Scientist: The target is viral cathepsin from Papilionoidea, possibly just one domain of it: MATSASELKRPFYDVNDAEALFEKFVKDFNKSYKDDADREKHYQAFIKSLHTINELNSRGGSATYGINQFADYTEDEHICCCMNKRSKC

The starting nanobody, numbered sequentially along its chain, is: QVQLVETGGGLVQPGGSLRLSCTASGFTISTYPMTWYRQAPGKQRELVAVISKKGDRTNYTDSVRGRFTISRDNTKNMVYLQMNSLKPEDTAVYYCNVGQLQSWGQGTQVTVSS

The predicted pose of the binder on its target:
């Protein structure tokens, strides 16, 4: 029943497709942004996440990385907002 | 190969302490925020603690604030979770993770029981 590492599919996200990937992400995770500037900030954070996912997946290993609901989070948001549902950063 | 390996779990009495370690190999953690998550059987995963890439900012979920301390040693490529005043509700598998990414390894079991 063992599956070789070559049979495990690790996503690769072509960053040239980042805008289309982001539109799908927004739809899949029901994201809403305050204004265009807020959307752009999260889009740039999303692009950074794509680069990180590709880097980590390219090195192999036992873990697989992919887009999740936090893919558009900045470091400040991750530290402040996710940890306390009623806190402000 | 990229790996995050959690160690230090075990069985402990209420009020006791444990120190969890996360050893990263195959990459360097110094440019990433790092997190600890936990998952109890039949429950949703819960974010426990986060630490900034430089280690100068931390945050905690309310149920552990004041009892748990996240830290990192970038020169050793390690992240730690010091858990004091442990309670039965802290019983869970604890996972180390890279910031905003979701990846699940084996984790380390913490069981708080008399």
């Amino acid at each position: 029943m063992a599956t070789s590492a070559s049979e495990l599919k690790r996503p690769f996200y072509d960053v040239n497709d980042a805008e289309a990937l982001f539109e799908k992400f927004v739809k899949d995770f029901n994201k809403s942004y305050k204004d265009d500037a807020d959307r752009e900030k999260h889009y740039q954070a999303f692009i950074k996440s794509l680069h990180t996912i590709n880097e980590l997946n390219s090195r192999g290993g036992s873990a697989t990385y992919g887009i999740n609901q936090f893919a558009d989070y900045t470091e400040d948001e991750h530290i402040c907002c996710c940890m306390n549902k009623r806190s402000k950063c | 190969q990229v790996q995050l390996v959690e160690t230090g779990g075990g069985l402990v009495q209420p009020g006791g302490s444990l120190r969890l370690s996360c050893t990263a190999s195959g990459f360097t953690i110094s440019t990433y925020p790092m997190t600890w998550y936990r998952q109890a059987p039949g429950k949703q995963r819960e974010l426990v603690a986060v630490i900034s890439k430089k280690g100068d900012r931390t945050n905690y979920t309310d149920s552990v604030r004041g009892r748990f301390t996240i830290s990192r040693d970038n020169t050793k490529n390690m992240v730690y979770l010091q858990m004091n005043s442990l309670k039965p509700e802290d019983t869970a598998v604890y996972y180390c993770n890279v910031g905003q990414l979701q990846s699940w390894g084996q984790g380390t079991q913490v069981t708080v029981s008399s």

Colleague: All structures and effects here come from computational prediction, and real binding may differ.

Scientist: What happens with p.Asn59Ile/p.Ser103Arg in the nanobody?

Colleague: The pair is predicted to impair binding, so the start remains the baseline. Asn59 in CDR2 hydrogen-bonds to the backbone of target Ile79, which isoleucine's side chain cannot do, and Ser103 in CDR3 rests against target Tyr65. The candidate has no reliable placement, and either edit could be responsible.

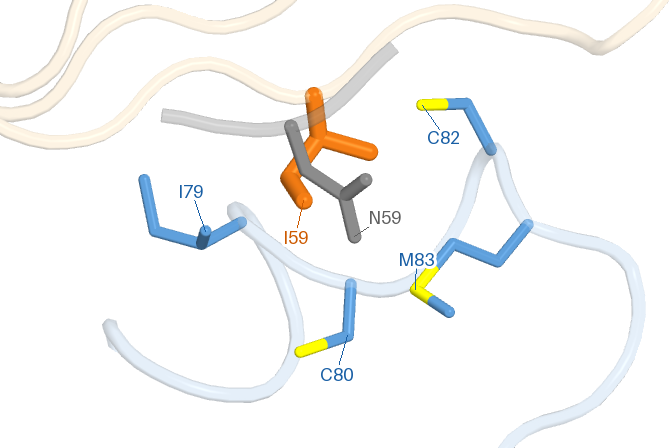
Binder p.Asn59Ile near target Ile79 and Met83, with the old side chain gray, the new one orange and target residues blue. Throughout, dashed lines are the polar contacts of just the one model drawn; a bond that most other predictions lack is treated as absent in the text.

Scientist: And p.Arg57Met/p.Asn97Tyr?

Colleague: Predicted affinity decreases, and both are dropped. Methionine lacks the charge for the salt bridge between CDR2's Arg57 and target Asp76, while tyrosine adds bulk where CDR3's Asn97 only grazes target Tyr65. The new contacts are too uncertain to read.

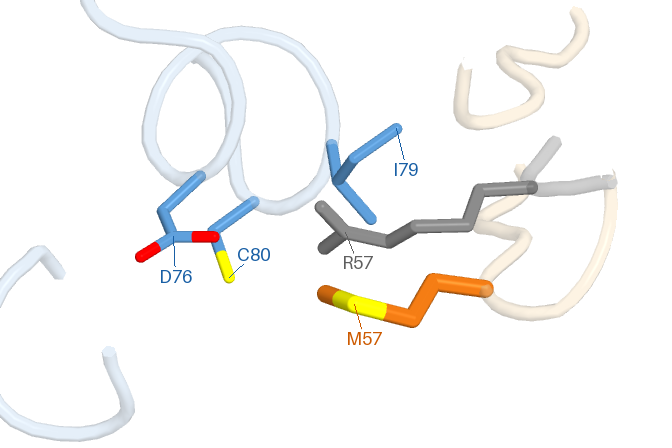
Binder p.Arg57Met beside target Asp76, Ile79 and Cys80.

Scientist: What about p.Pro33Gly/p.Gln100His?

Colleague: This is predicted to stabilize the complex and becomes the baseline. In CDR3, Gln100 lay against target Phe70. His100 keeps that, adds target Cys81, and hydrogen-bonds to target Asn68 and His78, plausibly helped by a ring that can both pack and bond. CDR1's position 33 stays marginal, though the edits aren't tested separately.

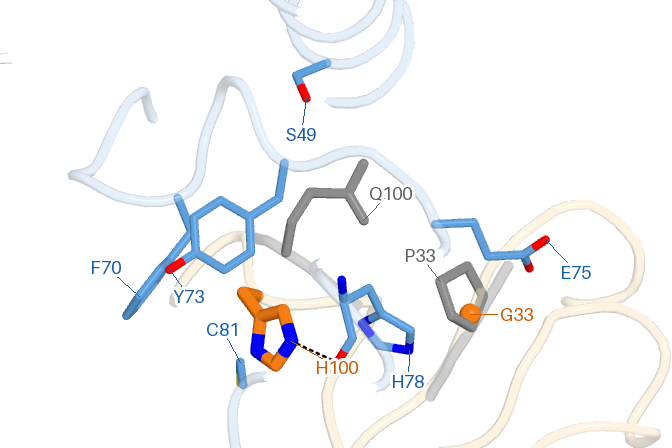
Binder p.Pro33Gly/p.Gln100His with target Phe70, Glu75, His78 and Cys81.

Scientist: How does p.Arg57Tyr fare?

Colleague: It is expected to hurt badly and is discarded. Arg57 pairs with target Asp76 and leans on target Ile79; with tyrosine, the model finds no convincing arrangement. Since neutral methionine also featured in a setback, I infer that the positive charge matters.

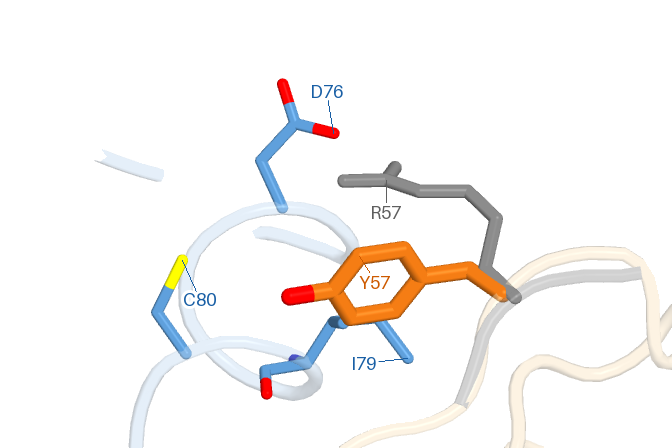
Binder p.Arg57Tyr laid onto the earlier pose, near target Asp76 and Ile79.

Scientist: Next is p.Met34Tyr/p.Ile51Met.

Colleague: Predicted affinity is essentially unchanged, so the baseline stays. CDR1's position 34 only brushes target His78 either way. CDR2's position 51 bonds to that histidine through its backbone, which methionine supplies as well as isoleucine. Binder Ser52 picks up target Ile79 without evident benefit.

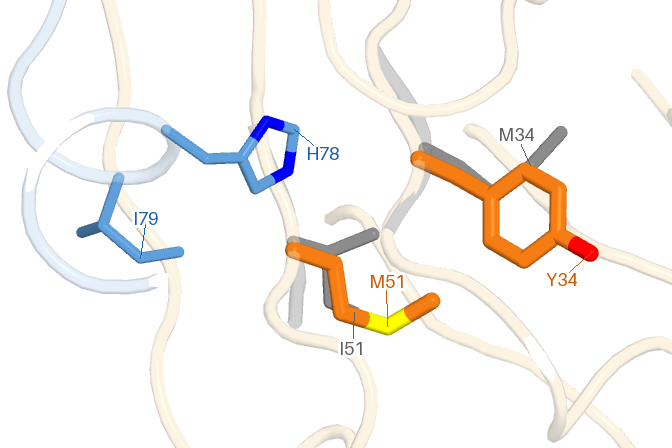
Binder p.Met34Tyr/p.Ile51Met near target His78 and Ile79.

Scientist: What does p.Thr58Ile/p.Ser103Phe do?

Colleague: It makes little difference to predicted binding and isn't kept. CDR2's position 58 loses a faint contact with target Ile79. Phe103 meets target Ala63 and Tyr65 just as serine did, so the ring finds no additional partner.

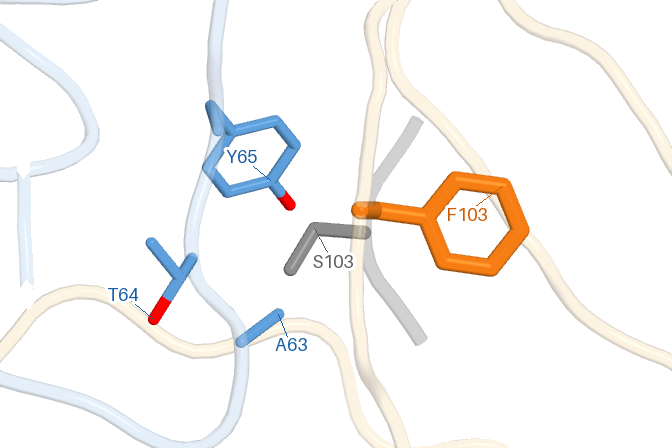
Binder p.Ser103Phe beside target Ala63, Thr64 and Tyr65.

Scientist: And p.Gly33Pro/p.Gly99Leu?

Colleague: The complex is predicted to be about as stable as the baseline, which stands. Both glycines skimmed target His78. The restored proline skims target Glu75, and Leu99 in CDR3 finds no lasting partner. Binder His100 loses bonds to target Asn68 and His78 while Ser52 gains target Ile79; these contacts don't readily explain the tie.

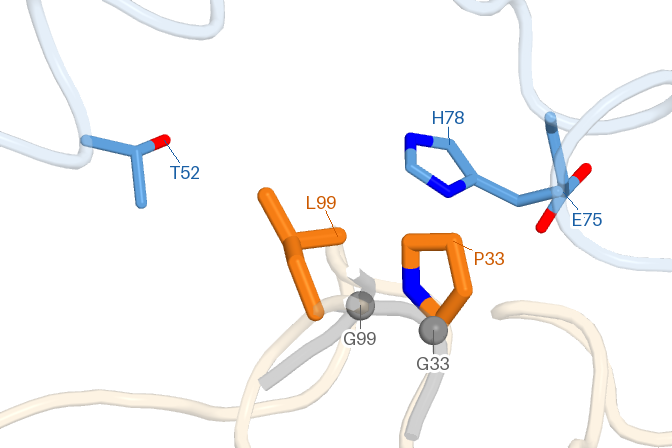
Binder p.Gly33Pro/p.Gly99Leu with target Thr52, Glu75 and His78.

Scientist: What comes of p.Phe27Leu/p.Leu101Arg?

Colleague: These edits are predicted to destabilize the complex, and neither carries forward. CDR1's Phe27 covers target Leu56, and CDR3's Leu101 nestles against target Thr52, Ile53 and Tyr65. Shrinking the first or charging the second could spoil this largely nonpolar fit, but the candidate's position is too uncertain to tell.

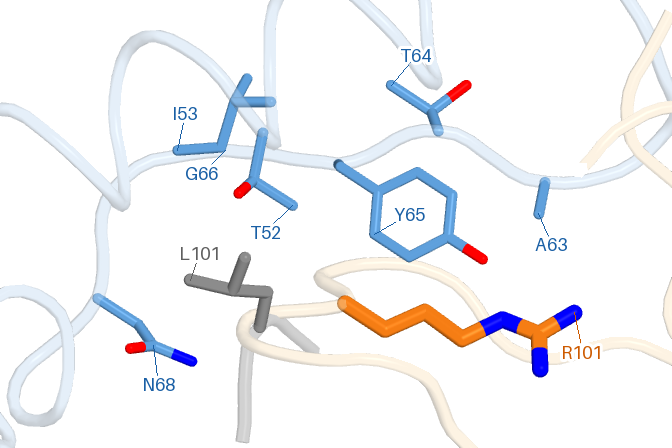
Binder p.Leu101Arg laid onto the earlier pose, near target Thr52, Ile53 and Tyr65.

Scientist: How about p.Asn59Val/p.His100Ser?

Colleague: Predicted affinity decreases sharply, so the baseline holds. Valine cannot reproduce Asn59's bond to the backbone of target Ile79, and serine is probably too short to span target Phe70, His78 and Cys81 as histidine does. No dependable binding mode emerges to separate the two effects.

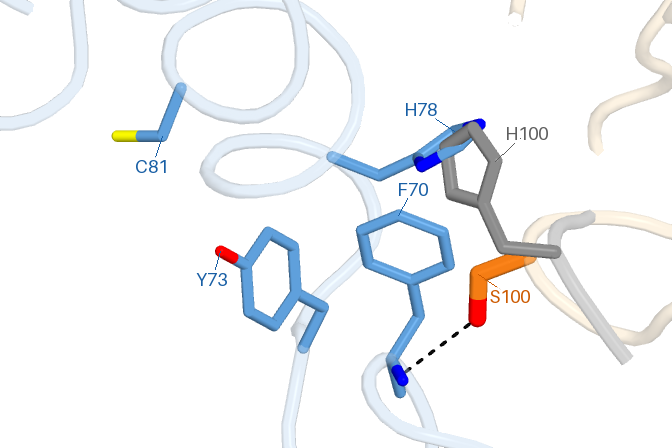
Binder p.His100Ser among target Phe70, Tyr73, His78 and Cys81.

Scientist: Then p.His100Tyr/p.Gln102Tyr, both in CDR3?

Colleague: That is expected to hurt, and it is set aside. Tyrosine lacks histidine's ring nitrogens for bonding to target His78, and Gln102 had only light contacts around target Thr64 to Phe70. The larger rings may crowd the loop, though the model cannot place this candidate with confidence.

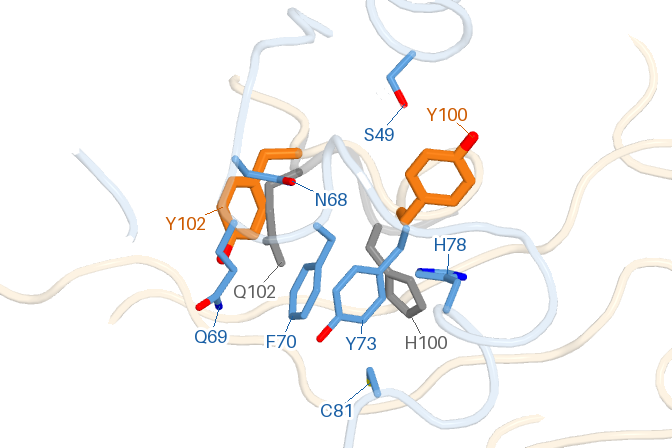
Binder p.His100Tyr/p.Gln102Tyr near target Asn68, Phe70 and His78.

Scientist: What about p.Gly26Glu/p.Asn59Thr?

Colleague: Binding is predicted to be impaired, leaving the baseline in place. CDR1's Gly26 bonds through its backbone to target Arg59, and glutamate may restrict that backbone despite its complementary charge. Threonine may fall short of target Ile79's backbone, which Asn59 reaches. Both are guesses, as the docking is unresolved.

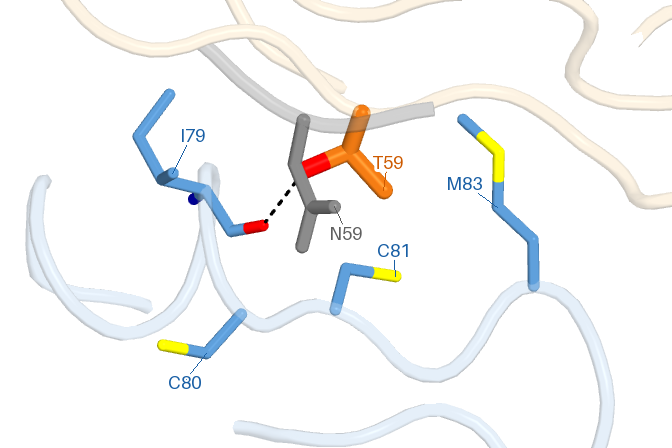
Binder p.Asn59Thr near target Ile79, Cys80 and Met83.

Scientist: And p.Gly33Ala/p.Gly99Phe?

Colleague: Predicted affinity increases greatly, making this the baseline. Both glycines only brushed target His78. Ala33 has no steady partner, but Phe99 lies against target Phe70, His78 and Cys82, and its backbone bonds to target Asn68. The pose shifts: binder His100 gives up Asn68 and Phe70 and now sits by target Ser49, while binder Phe27 gains target Arg59. The phenylalanine looks like the driver, although two edits came together.

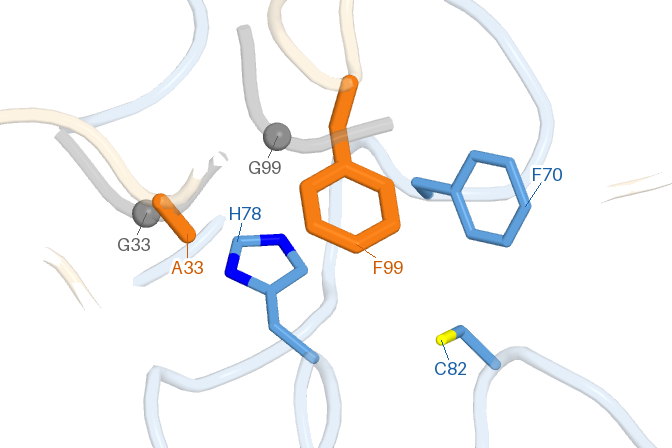
Binder p.Gly33Ala/p.Gly99Phe with target Phe70, His78 and Cys82.

Scientist: What happens with p.Tyr32Phe/p.Asn59Asp?

Colleague: It is predicted to destabilize the complex severely and isn't adopted. CDR1's position 32 keeps target Thr52 and adds Leu56, while binder Phe27 loses target Arg59. Asp59 lacks asparagine's amide hydrogens, and the bond to target Ile79's backbone disappears. That suggests a donor is needed, though each edit at 59 has come with another.

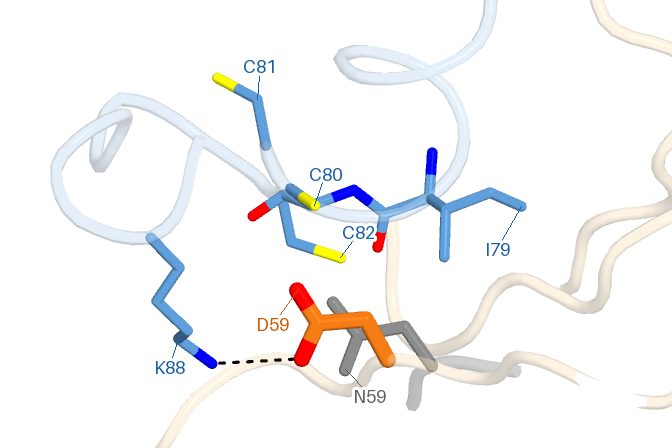
Binder p.Asn59Asp near target Ile79, Cys80 and Lys88.

Scientist: How does p.His100Pro/p.Gln102Ser do?

Colleague: A large decrease in affinity is predicted, so the baseline stays. His100 bonds to target Ser49 and pairs backbone to backbone with target Gly66, while Gln102 pairs likewise with target Thr64. The replacements lose these bonds and attach to target Asn68 instead. Proline has no backbone NH, which may help explain the broken pairing.

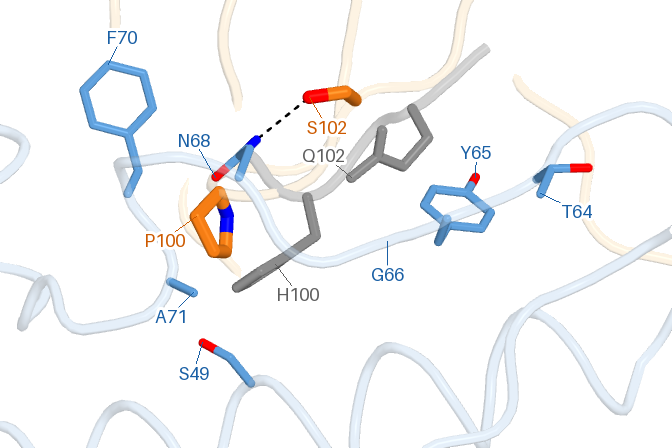
Binder p.His100Pro/p.Gln102Ser near target Ser49, Thr64, Gly66 and Asn68.

Scientist: What about p.Phe99Asn?

Colleague: This is predicted to impair binding substantially, and Phe99 stays. Asparagine retains target His78 but loses Phe70, Cys82 and the bond to Asn68. Binder His100 also lets go of target Ser49, and binder Arg65 comes near the like-charged target Arg86. This lone edit supports a role for the ring, especially as leucine found no hold here earlier.

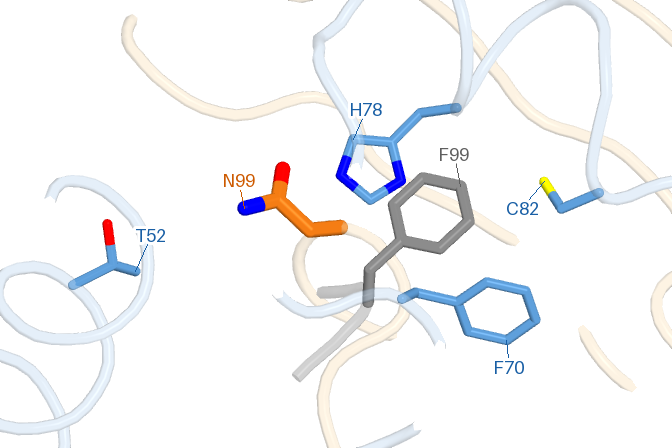
Binder p.Phe99Asn with target Phe70, His78 and Cys82.

Scientist: And p.Leu101Tyr?

Colleague: It is expected to help and joins the baseline. Since the shift, Leu101 has rested on target Tyr65 alone. Tyr101 instead meets target Phe70, hydrogen-bonds to target Gln69, and bonds through its backbone to target Asn68. A ring with a hydroxyl seems suited to this mixed aromatic and polar surface. Binder Val2 gains a backbone bond to target Ser62, while binder Asn97 loses its bond to Tyr65.

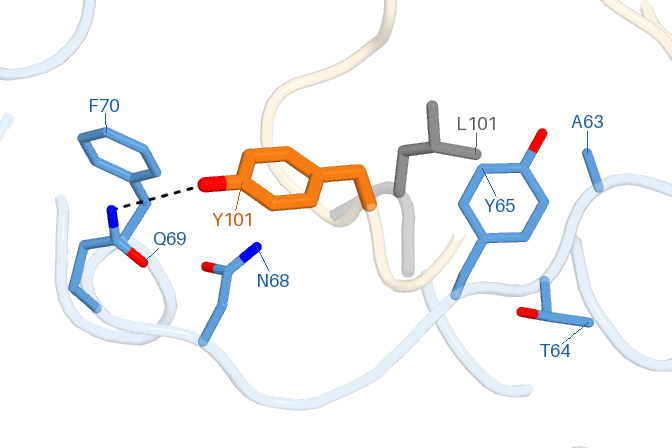
Binder p.Leu101Tyr near target Tyr65, Asn68, Gln69 and Phe70.

Scientist: What does p.Asn97Asp do?

Colleague: Predicted affinity decreases steeply, and the edit is dropped. Asp97 forms a hydrogen bond to target Tyr65, which asparagine only grazed, but binder Tyr101 loses target Phe70. Partly burying a negative charge may cost more than the bond returns, though the contacts hardly account for so large a fall.

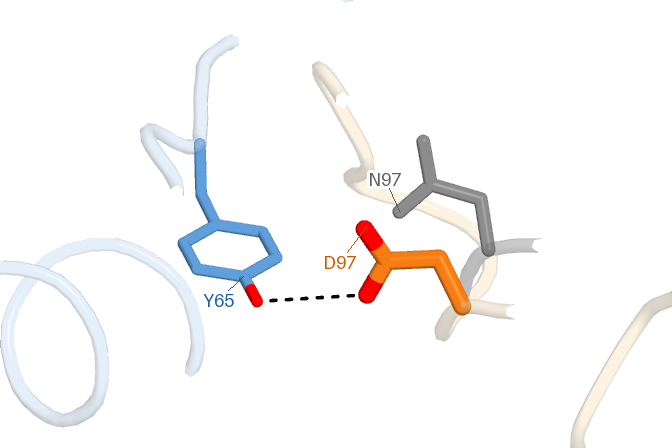
Binder p.Asn97Asp beside target Tyr65.

Scientist: Which design comes out best overall?

Colleague: The one carrying p.Pro33Ala/p.Gly99Phe/p.Gln100His/p.Leu101Tyr, with a confidently modelled interface and far better predicted binding than the start: QVQLVETGGGLVQPGGSLRLSCTASGFTISTYAMTWYRQAPGKQRELVAVISKKGDRTNYTDSVRGRFTISRDNTKNMVYLQMNSLKPEDTAVYYCNVFHYQSWGQGTQVTVSS

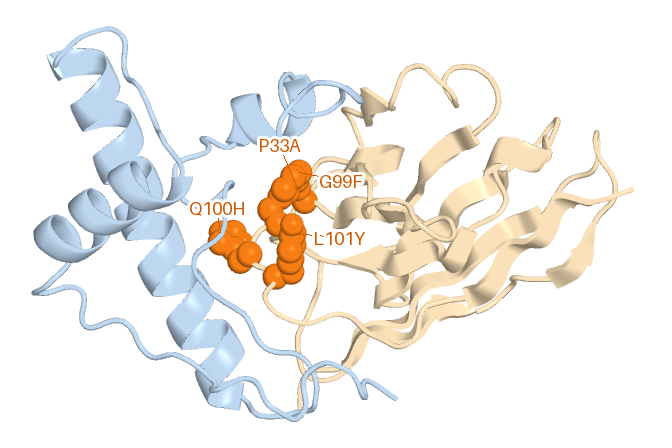
The final complex, with the target pale blue, the binder pale orange and side chains that differ from the start as orange spheres.

Scientist: So what does this target want from a binder?

Colleague: The predictions favor a ring-rich CDR3: phenylalanine at 99 against target Phe70, His78 and Cys82, histidine at 100 bonding to target Ser49, and tyrosine at 101 reaching target Gln69 and Phe70. The backbone of binder positions 100, 102 and 103 pairs with target Gly66 and Thr64.

In CDR2, they favor positively charged Arg57 opposite target Asp76 and, less certainly, the amide of Asn59 at target Ile79's backbone. Binder Lys53 adds a salt bridge to target Glu75, and CDR1's Phe27 and Tyr32 cover target Leu56. Binder positions 34, 51 and 58 appear tolerant.

They argue against removing the charge at binder position 57, putting aspartate at 97 or placing a small polar residue at 99. On evidence from paired edits, it also seems best to avoid replacing Asn59 or His100, particularly with a proline that interrupts CDR3's backbone pairing.